The target was a cupin type-2 domain-containing protein from Actinomycetes.

Target sequence: MFKDRFILLDAGQARPGRIPIPPAFSVKARTTDTEGRFSLLEVVVAQEIPRHTHHIADESIYVLEGELIVDFDDRTHTVTRGQFVLLPHGVPHALRPGAGRPPRVLQISSPGGWECFVEDMIEARSQISTGGRLDPVQLNLIAGKYDITYEEERRSV

Starting binder: QKYTDKDVEELYKEMVEKIENDDYTEEEYEQYKAKVDEIAQYSFYLKVLPLIAAVDEMEEQLKKR

Modelled complex:
């Protein structure tokens, strides 16, 4: 029983999901693999992850390659290979690629759920996309199931 | 990186125009699908979801022809 929870993945392998997840989000430990304790993904951060708050889970990021820009609350940090950042729940953050090639990171959510949220977003893509933009109300209906809130972007005109 | 946020937004607007006018071939659909698949490999997150939804809509529109 406990022996059956052993997992060994080769380089480049990912845990299978409920649906296909693009390779830029490579799941190494699913939430169910850890009985809810955490999820672990290898992520290529090629696009901005907009400002959002996890209300329950802490997020841990270890940078494998490249430069990650972390906007945490009202401060900005540049995080590079070998550095670690703990993003505690309850405080908003955004993640952006830095200079050069997109950073590759390990991303851990404690407790888990984050890969399931990614799967839900993929499945609901038509629901959360309106007029070429994300619908913040619909996005937050999905994200709210995982105790995540995305801030609305405001246009300065 | 191959695709910026602006490139993604511009591609989406092009695809929506093609869908609204029903103005593309099956070969053009395959080209859009391949391009969106490539972008998703490098840039998958929230801003890519509209592109994936547009590919879905093109596929459905072709089935109705």
């Amino acid at each position: 029983m406990f022996k059956d929870r052993f997992i060994l993945l080769d380089a480049g392998q990912a845990r299978p999901g409920r649906i296909p997840i693009p390779p830029a989000f490579s799941v190494k430990a699913r939430t169910t693999d850890t009985e809810g304790r955490f999820s672990l993904l290898e992520v290529v951060v090629a696009q901005e992850i907009p400002r959002h708050t996890h209300h329950i889970a802490d997020e841990s990021i270890y940078v494998l390659e490249g430069e990650l820009i972390v906007d945490f609350d009202d401060r900005t940090h540049t995080v590079t290979r070998g550095q670690f950042v703990l993003l505690p729940h309850g405080v908003p953050h955004a993640l952006r690629p830095g200079a050069g090639r997109p950073p590759r990171v390990l991303q851990i959510s404690s407790p888990g759920g984050w890969e399931c949220f990614v799967e839900d977003m993929i499945e609901a893509r038509s629901q959360i996309s309106t007029g070429g933009r994300l619908d913040p109300v619909q996005l937050n209906l999905i994200a709210g199931k995982y105790d995540i809130t995305y801030e609305e972007e405001r246009r300065s005109v | 990186q191959k695709y910026t946020d602006k490139d993604v937004e511009e591609l989406y607007k092009e695809m929506v125009e093609k869908i609204e006018n029903d103005d593309y071939t099956e070969e053009e659909y395959e080209q859009y699908k391949a391009k969106v698949d490539e972008i998703a490999q490098y840039s998958f997150y929230l801003k890519v979801l509209p592109l994936i939804a547009a590919v879905d809509e093109m596929e459905e529109q072709l089935k109705k022809r």

All structures here were computed rather than measured, so every effect on binding is a prediction.

## Variant 1: positions 43 and 45

Swapping S to G at position 43 and Y to S at position 45 left predicted binding essentially unchanged. In this binder loop, Y45 had lain against target F25, I49, P50, W114 and M121 and hydrogen-bonded to Y150. The new S45 instead took over the hydrogen bond from binder S43 to target Q47. The contacts did not explain why losing the ring cost so little. The start remained the running best.

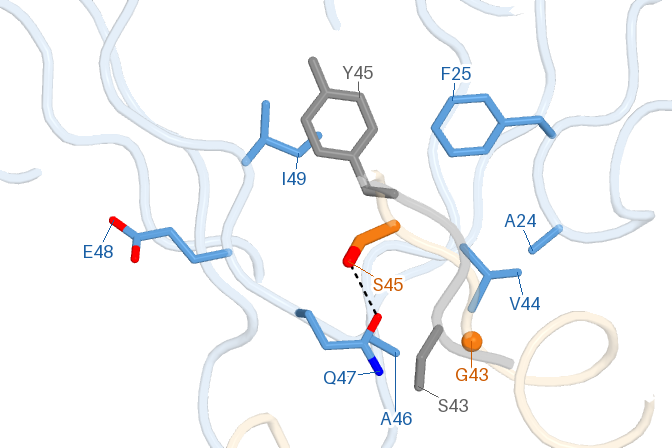
The swaps at positions 43 and 45 near target F25, Q47 and I49, with old side chains gray, new ones orange and target residues blue. In every panel, a dashed line is a polar contact in that particular model; only those that persist from model to model count as bonds in the text.

## Variant 2: position 49

L to M at position 49 was predicted to weaken binding. The leucine, in helix 3, had nestled among target M121, I122, R125 and I128. The variant could not be placed reliably, perhaps because flexible methionine suited this patch less well than branched leucine.

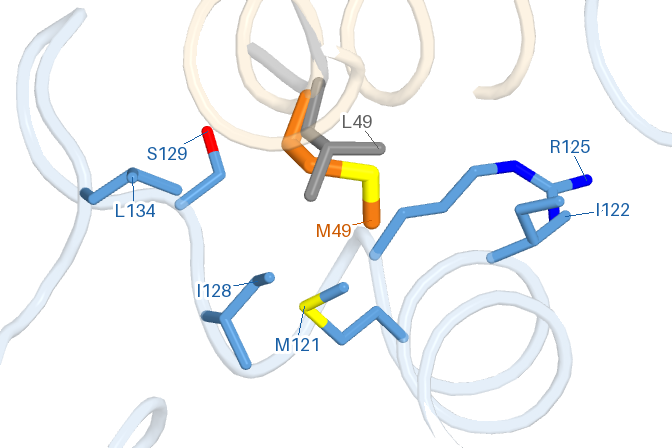
L to M at position 49, beside target M121, I122, R125 and I128.

## Variant 3: position 3

With Y to H at position 3, predicted binding stayed about level, and the swap was not kept. Both loop residues hydrogen-bonded to target Q47 through their backbone, which probably made the side chain unimportant.

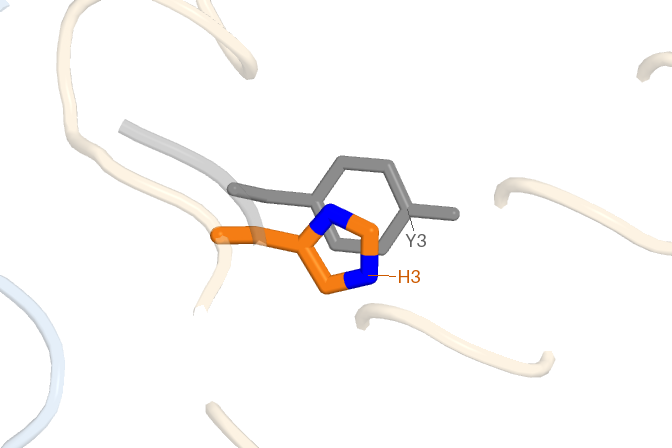
Y to H at position 3, with no target residue near enough to draw.

## Variant 4: positions 12 and 43

Y to R at position 12, together with S to G at position 43, greatly improved the modelled interface and gave a new running best. In helix 1, tyrosine had touched target G132 and hydrogen-bonded to its backbone. Arginine lay against both G132 and R133, despite the like charge. Target R133 also gained a salt bridge with binder E9 and contact with binder P50, while binder G43 gave up serine's bond to target Q47. Better engagement of R133 may have helped, but neither swap was tested alone.

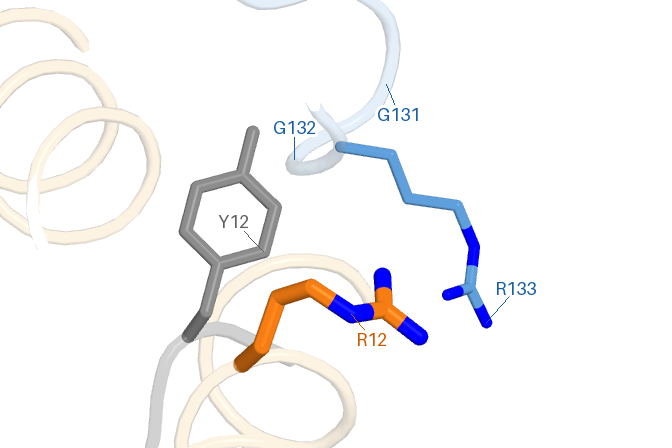
Y to R at position 12, beside target G131, G132 and R133.

## Variant 5: positions 45 and 46

Y to D at position 45 and L to P at position 46 reduced predicted binding. Aspartate traded most of the ring's contacts for hydrogen bonds to the backbone of target A46 and Q47. Leucine had reached target P50, M121, L134, L139 and Y150, whereas proline reached only P50. Lost hydrophobic contact at either position could have been responsible.

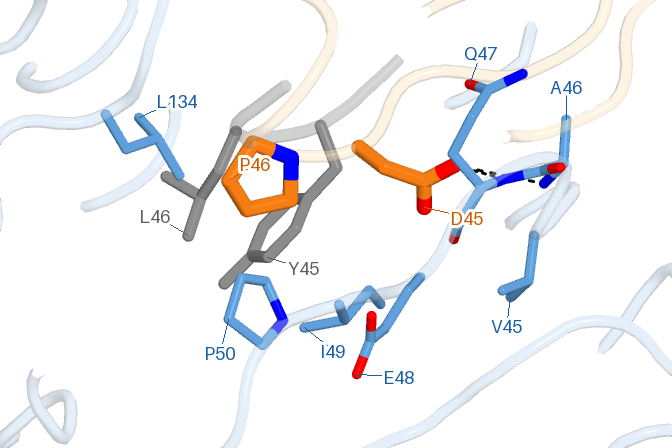
The swaps at positions 45 and 46, near target A46, Q47, I49 and P50.

## Variant 6: position 31

Q to E at position 31 made no appreciable difference to predicted binding and was set aside. Neither residue at this helix 2 site made lasting contact with the target.

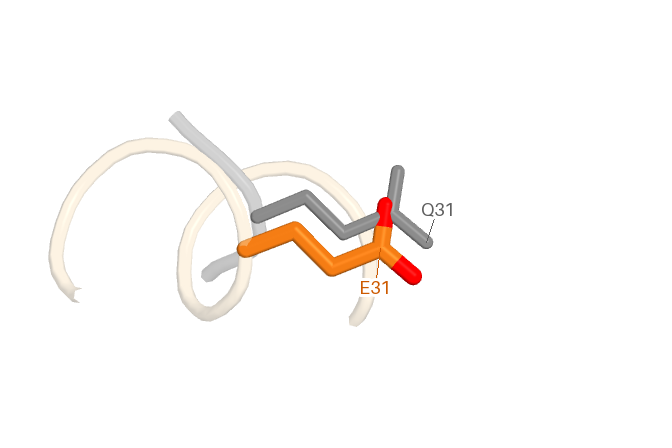
Q to E at position 31, with no target residue within drawing range.

## Variant 7: position 12

After R to D at position 12, the modelled interface deteriorated sharply. The short aspartate only grazed target G132, and target R133 lost its contacts with binder positions 9, 12 and 50. An acid might have seemed a natural partner for R133, but it apparently lacked the reach.

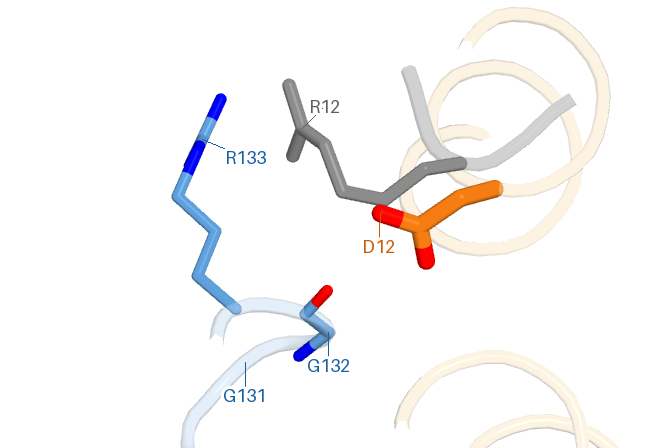
R to D at position 12, near target G131, G132 and R133.

## Variant 8: position 12

R to W at position 12 greatly reduced predicted binding. Tryptophan touched target G132 and R133, as arginine had, and added a hydrogen bond to the G132 backbone. However, binder E9 lost its salt bridge, and binder Y45 lost contact with target F25 and W114. Size alone seemed unable to replace arginine.

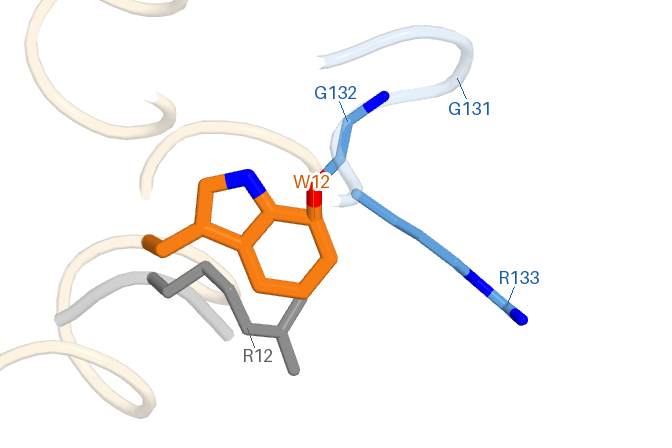
R to W at position 12, alongside target G131, G132 and R133.

## Variant 9: positions 45 and 49

Y to V at position 45 with L to A at position 49 was predicted to weaken binding severely, and no reliable complex emerged. Both swaps shrank side chains that had covered hydrophobic target residues, including M121. The earlier tolerance of serine at position 45 cast suspicion on the loss of leucine, without proving it.

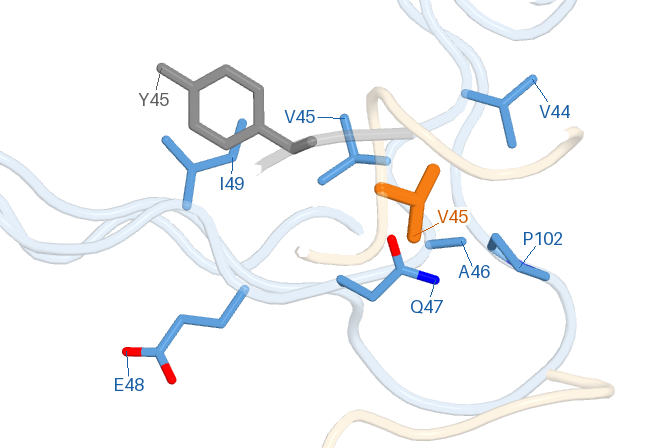
Y to V at position 45, overlaid on the earlier design's pose near target Q47 and I49.

## Variant 10: positions 43, 44 and 53

Combining G to Q at position 43, F to Y at position 44 and A to E at position 53 sharply reduced predicted binding. Previously, glycine had skimmed target A24, V44, A46 and Q47, phenylalanine had met P22, F25 and I122, and alanine had touched R125. Larger residues may have caused crowding, but the variant's placement was too uncertain to tell.

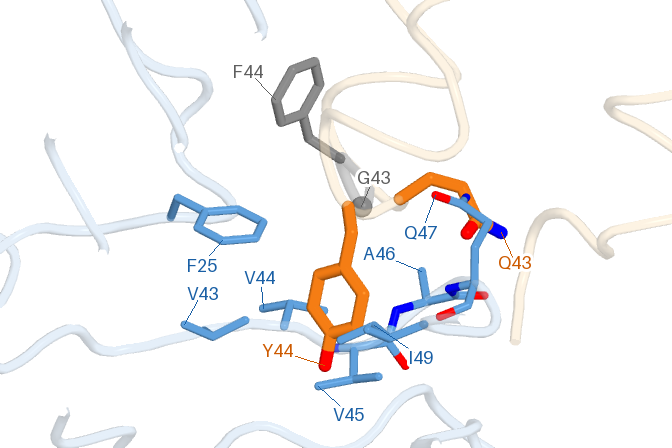
The swaps at positions 43 and 44, overlaid on the earlier pose near target F25, V44 and Q47.

## Variant 11: positions 39, 43 and 53

With I to Q at position 39, G to F at position 43 and A to H at position 53, predicted binding fell steeply, leaving no dependable pose. Two small residues facing the target had again been enlarged. Binder I39 had no stable target contact, though replacing it might have disturbed the binder's own fold.

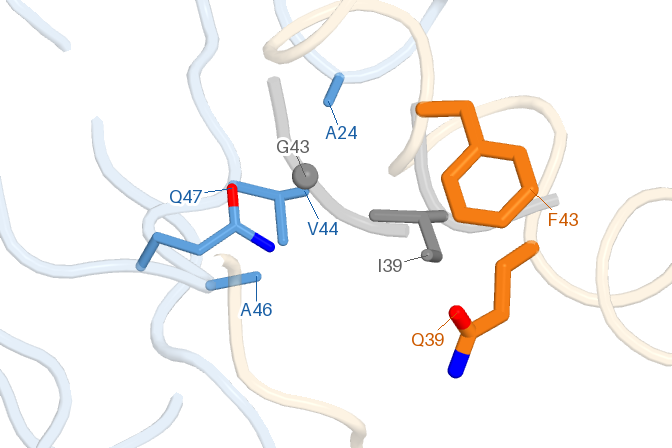
The swaps at positions 39 and 43, overlaid on the earlier pose near target A24, V44, A46 and Q47.

## Variant 12: position 56

D to W at position 56 was predicted to weaken binding greatly. The aspartate in helix 3 had formed a salt bridge with target R125, which bulky, neutral tryptophan could not supply. That loss was a plausible cause, although the variant could not be positioned with confidence.

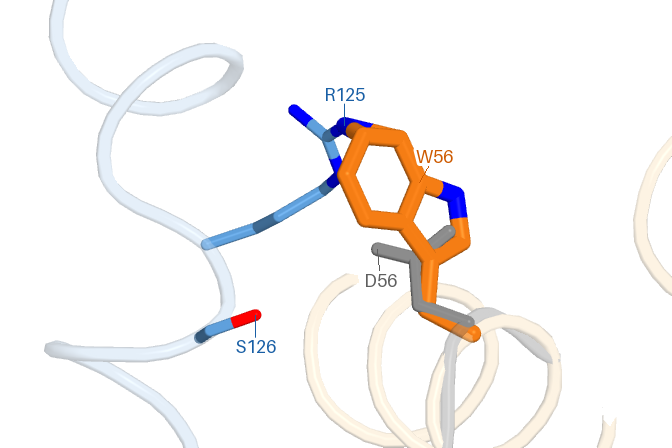
D to W at position 56, beside target R125 and S126.

## Variant 13: position 2

K to Y at position 2 improved predicted binding and joined the running best. Lysine, in the binder's opening loop, had scarcely reached target G100. Tyrosine rested against target V44, R101 and P102 and hydrogen-bonded to R101, so its broad ring probably extended the interface.

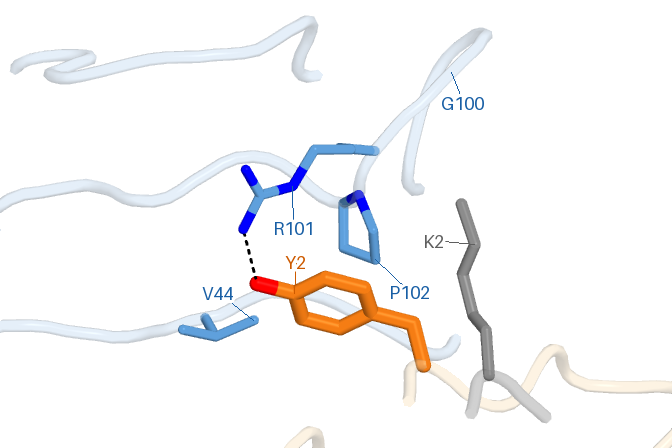
K to Y at position 2, among target V44, G100, R101 and P102.

## Variant 14: position 49

L to G at position 49 made the modelled interface deteriorate severely. Leucine's contacts with target M121 and I122 gave way to a glancing touch on S129, and binder E9 lost its salt bridge. Glycine probably left a hydrophobic patch uncovered and may also have loosened helix 3.

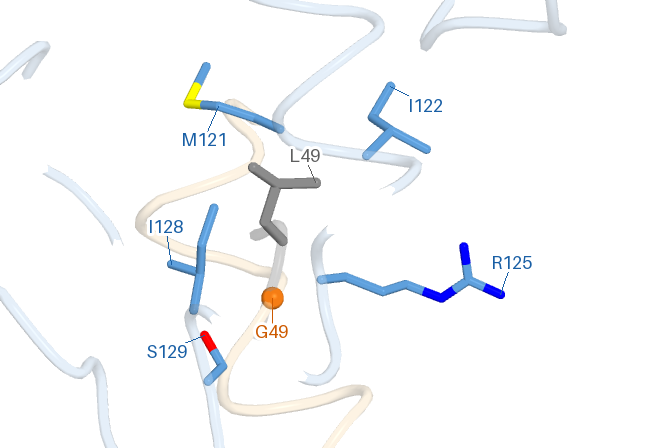
L to G at position 49, near target M121, I122 and S129.

## Variant 15: position 44

On its own, F to Y at position 44 reduced predicted binding. The ring kept target F25 but left P22 and I122 for I49 and a hydrogen bond to Y150. Binder Y45 lost those same two contacts, suggesting that the added hydroxyl set the neighbours in competition.

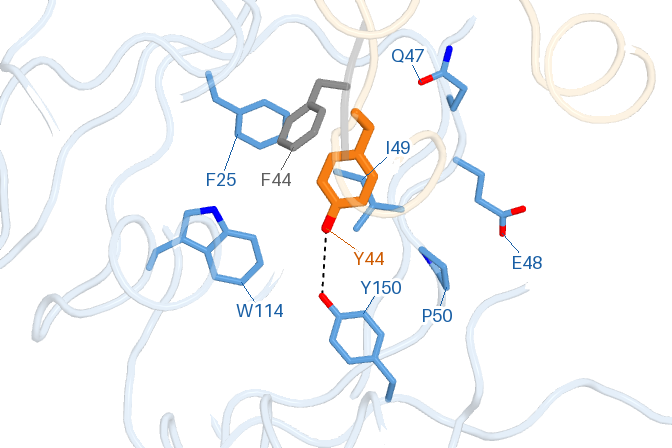
F to Y at position 44, near target F25, Q47, I49 and Y150.

## Variant 16: position 50

P to E at position 50 was predicted to strengthen binding and was carried forward. Proline, in helix 3, had leaned on target G132, R133 and L134. Glutamate kept L134, hydrogen-bonded to its backbone and formed a salt bridge with target R155. Binder E9 also switched from target R133 to R155, so its earlier pairing appeared replaceable. The new polar contacts likely accounted for the gain.

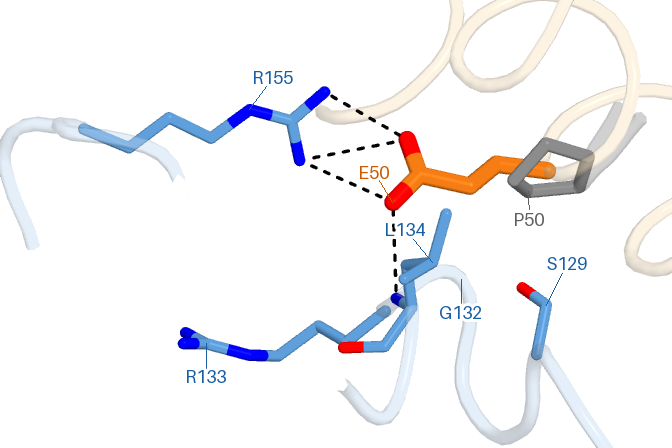
P to E at position 50, beside target G132, R133, L134 and R155.

## Variant 17: positions 45, 50 and 52

Y to S at position 45, E to Q at position 50 and I to M at position 52 together improved the modelled interface, and all entered the running best. Serine exchanged tyrosine's broad packing for a hydrogen bond to target Q47. Glutamine lost the bridge to target R155 but touched S129 and L134 and bonded to the G132 backbone. Methionine met target I122, where isoleucine had met R125. Binder F44 also gained target V118. No single swap could be given the credit.

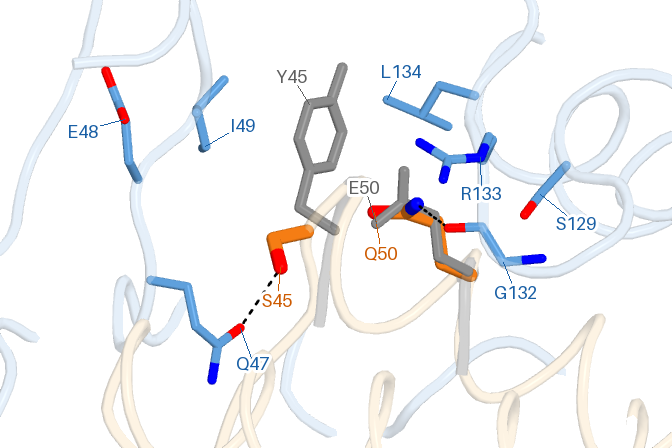
The swaps at positions 45 and 50, near target Q47, S129, G132 and L134.

## Variant 18: position 50

Q to K at position 50 left predicted binding about the same and was not adopted. Lysine lost glutamine's contacts with target S129 and G132 but kept L134 and touched R133. Binder A53 gained target S129, and binder D56 hydrogen-bonded to target S126, possibly compensating.

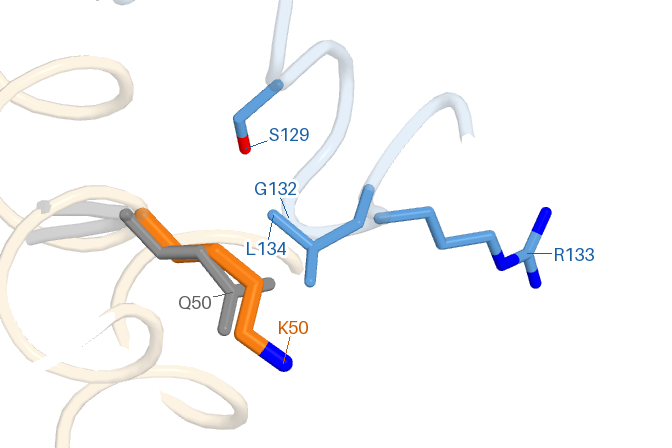
Q to K at position 50, beside target S129, G132, R133 and L134.

## What the predictions favored

Variant 17 was the best overall, with a confidently modelled interface and predicted binding far above that of the start. It carried Y2, R12, G43, S45, Q50 and M52.

Final binder: QYYTDKDVEELRKEMVEKIENDDYTEEEYEQYKAKVDEIAQYGFSLKVLQLMAAVDEMEEQLKKR

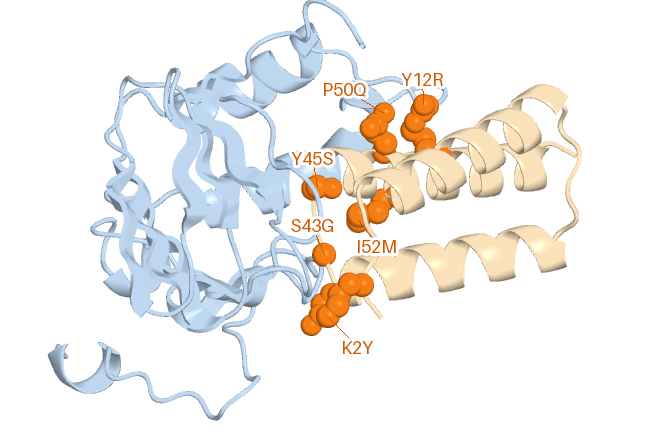
The whole final complex, with the target pale blue, the binder pale orange and side chains that differ from the start as orange spheres.

The predictions favored a hydrophobic centre: binder F44 against target P22, F25, V118 and I122, binder L46 against target P50, L134, L139 and Y150, and binder L49 against target M121, I122, R125 and I128. Even conservative swaps at positions 44 and 49 reduced predicted binding, while position 46 was never tested alone.

Around that centre, they favored tyrosine at position 2 against target V44 and P102, arginine at position 12 beside target G132, and aspartate at position 56 paired with target R125. Position 50 accepted long polar side chains of differing charge, all touching target L134. Position 45 needed no ring when serine bonded to target Q47.

The models argued against aspartate or tryptophan at position 12, a hydroxyl on binder F44, shrinking binder L49, and a bulky neutral residue at position 56. Small residues at positions 43 and 53 also looked safer, though that evidence came only from combined swaps.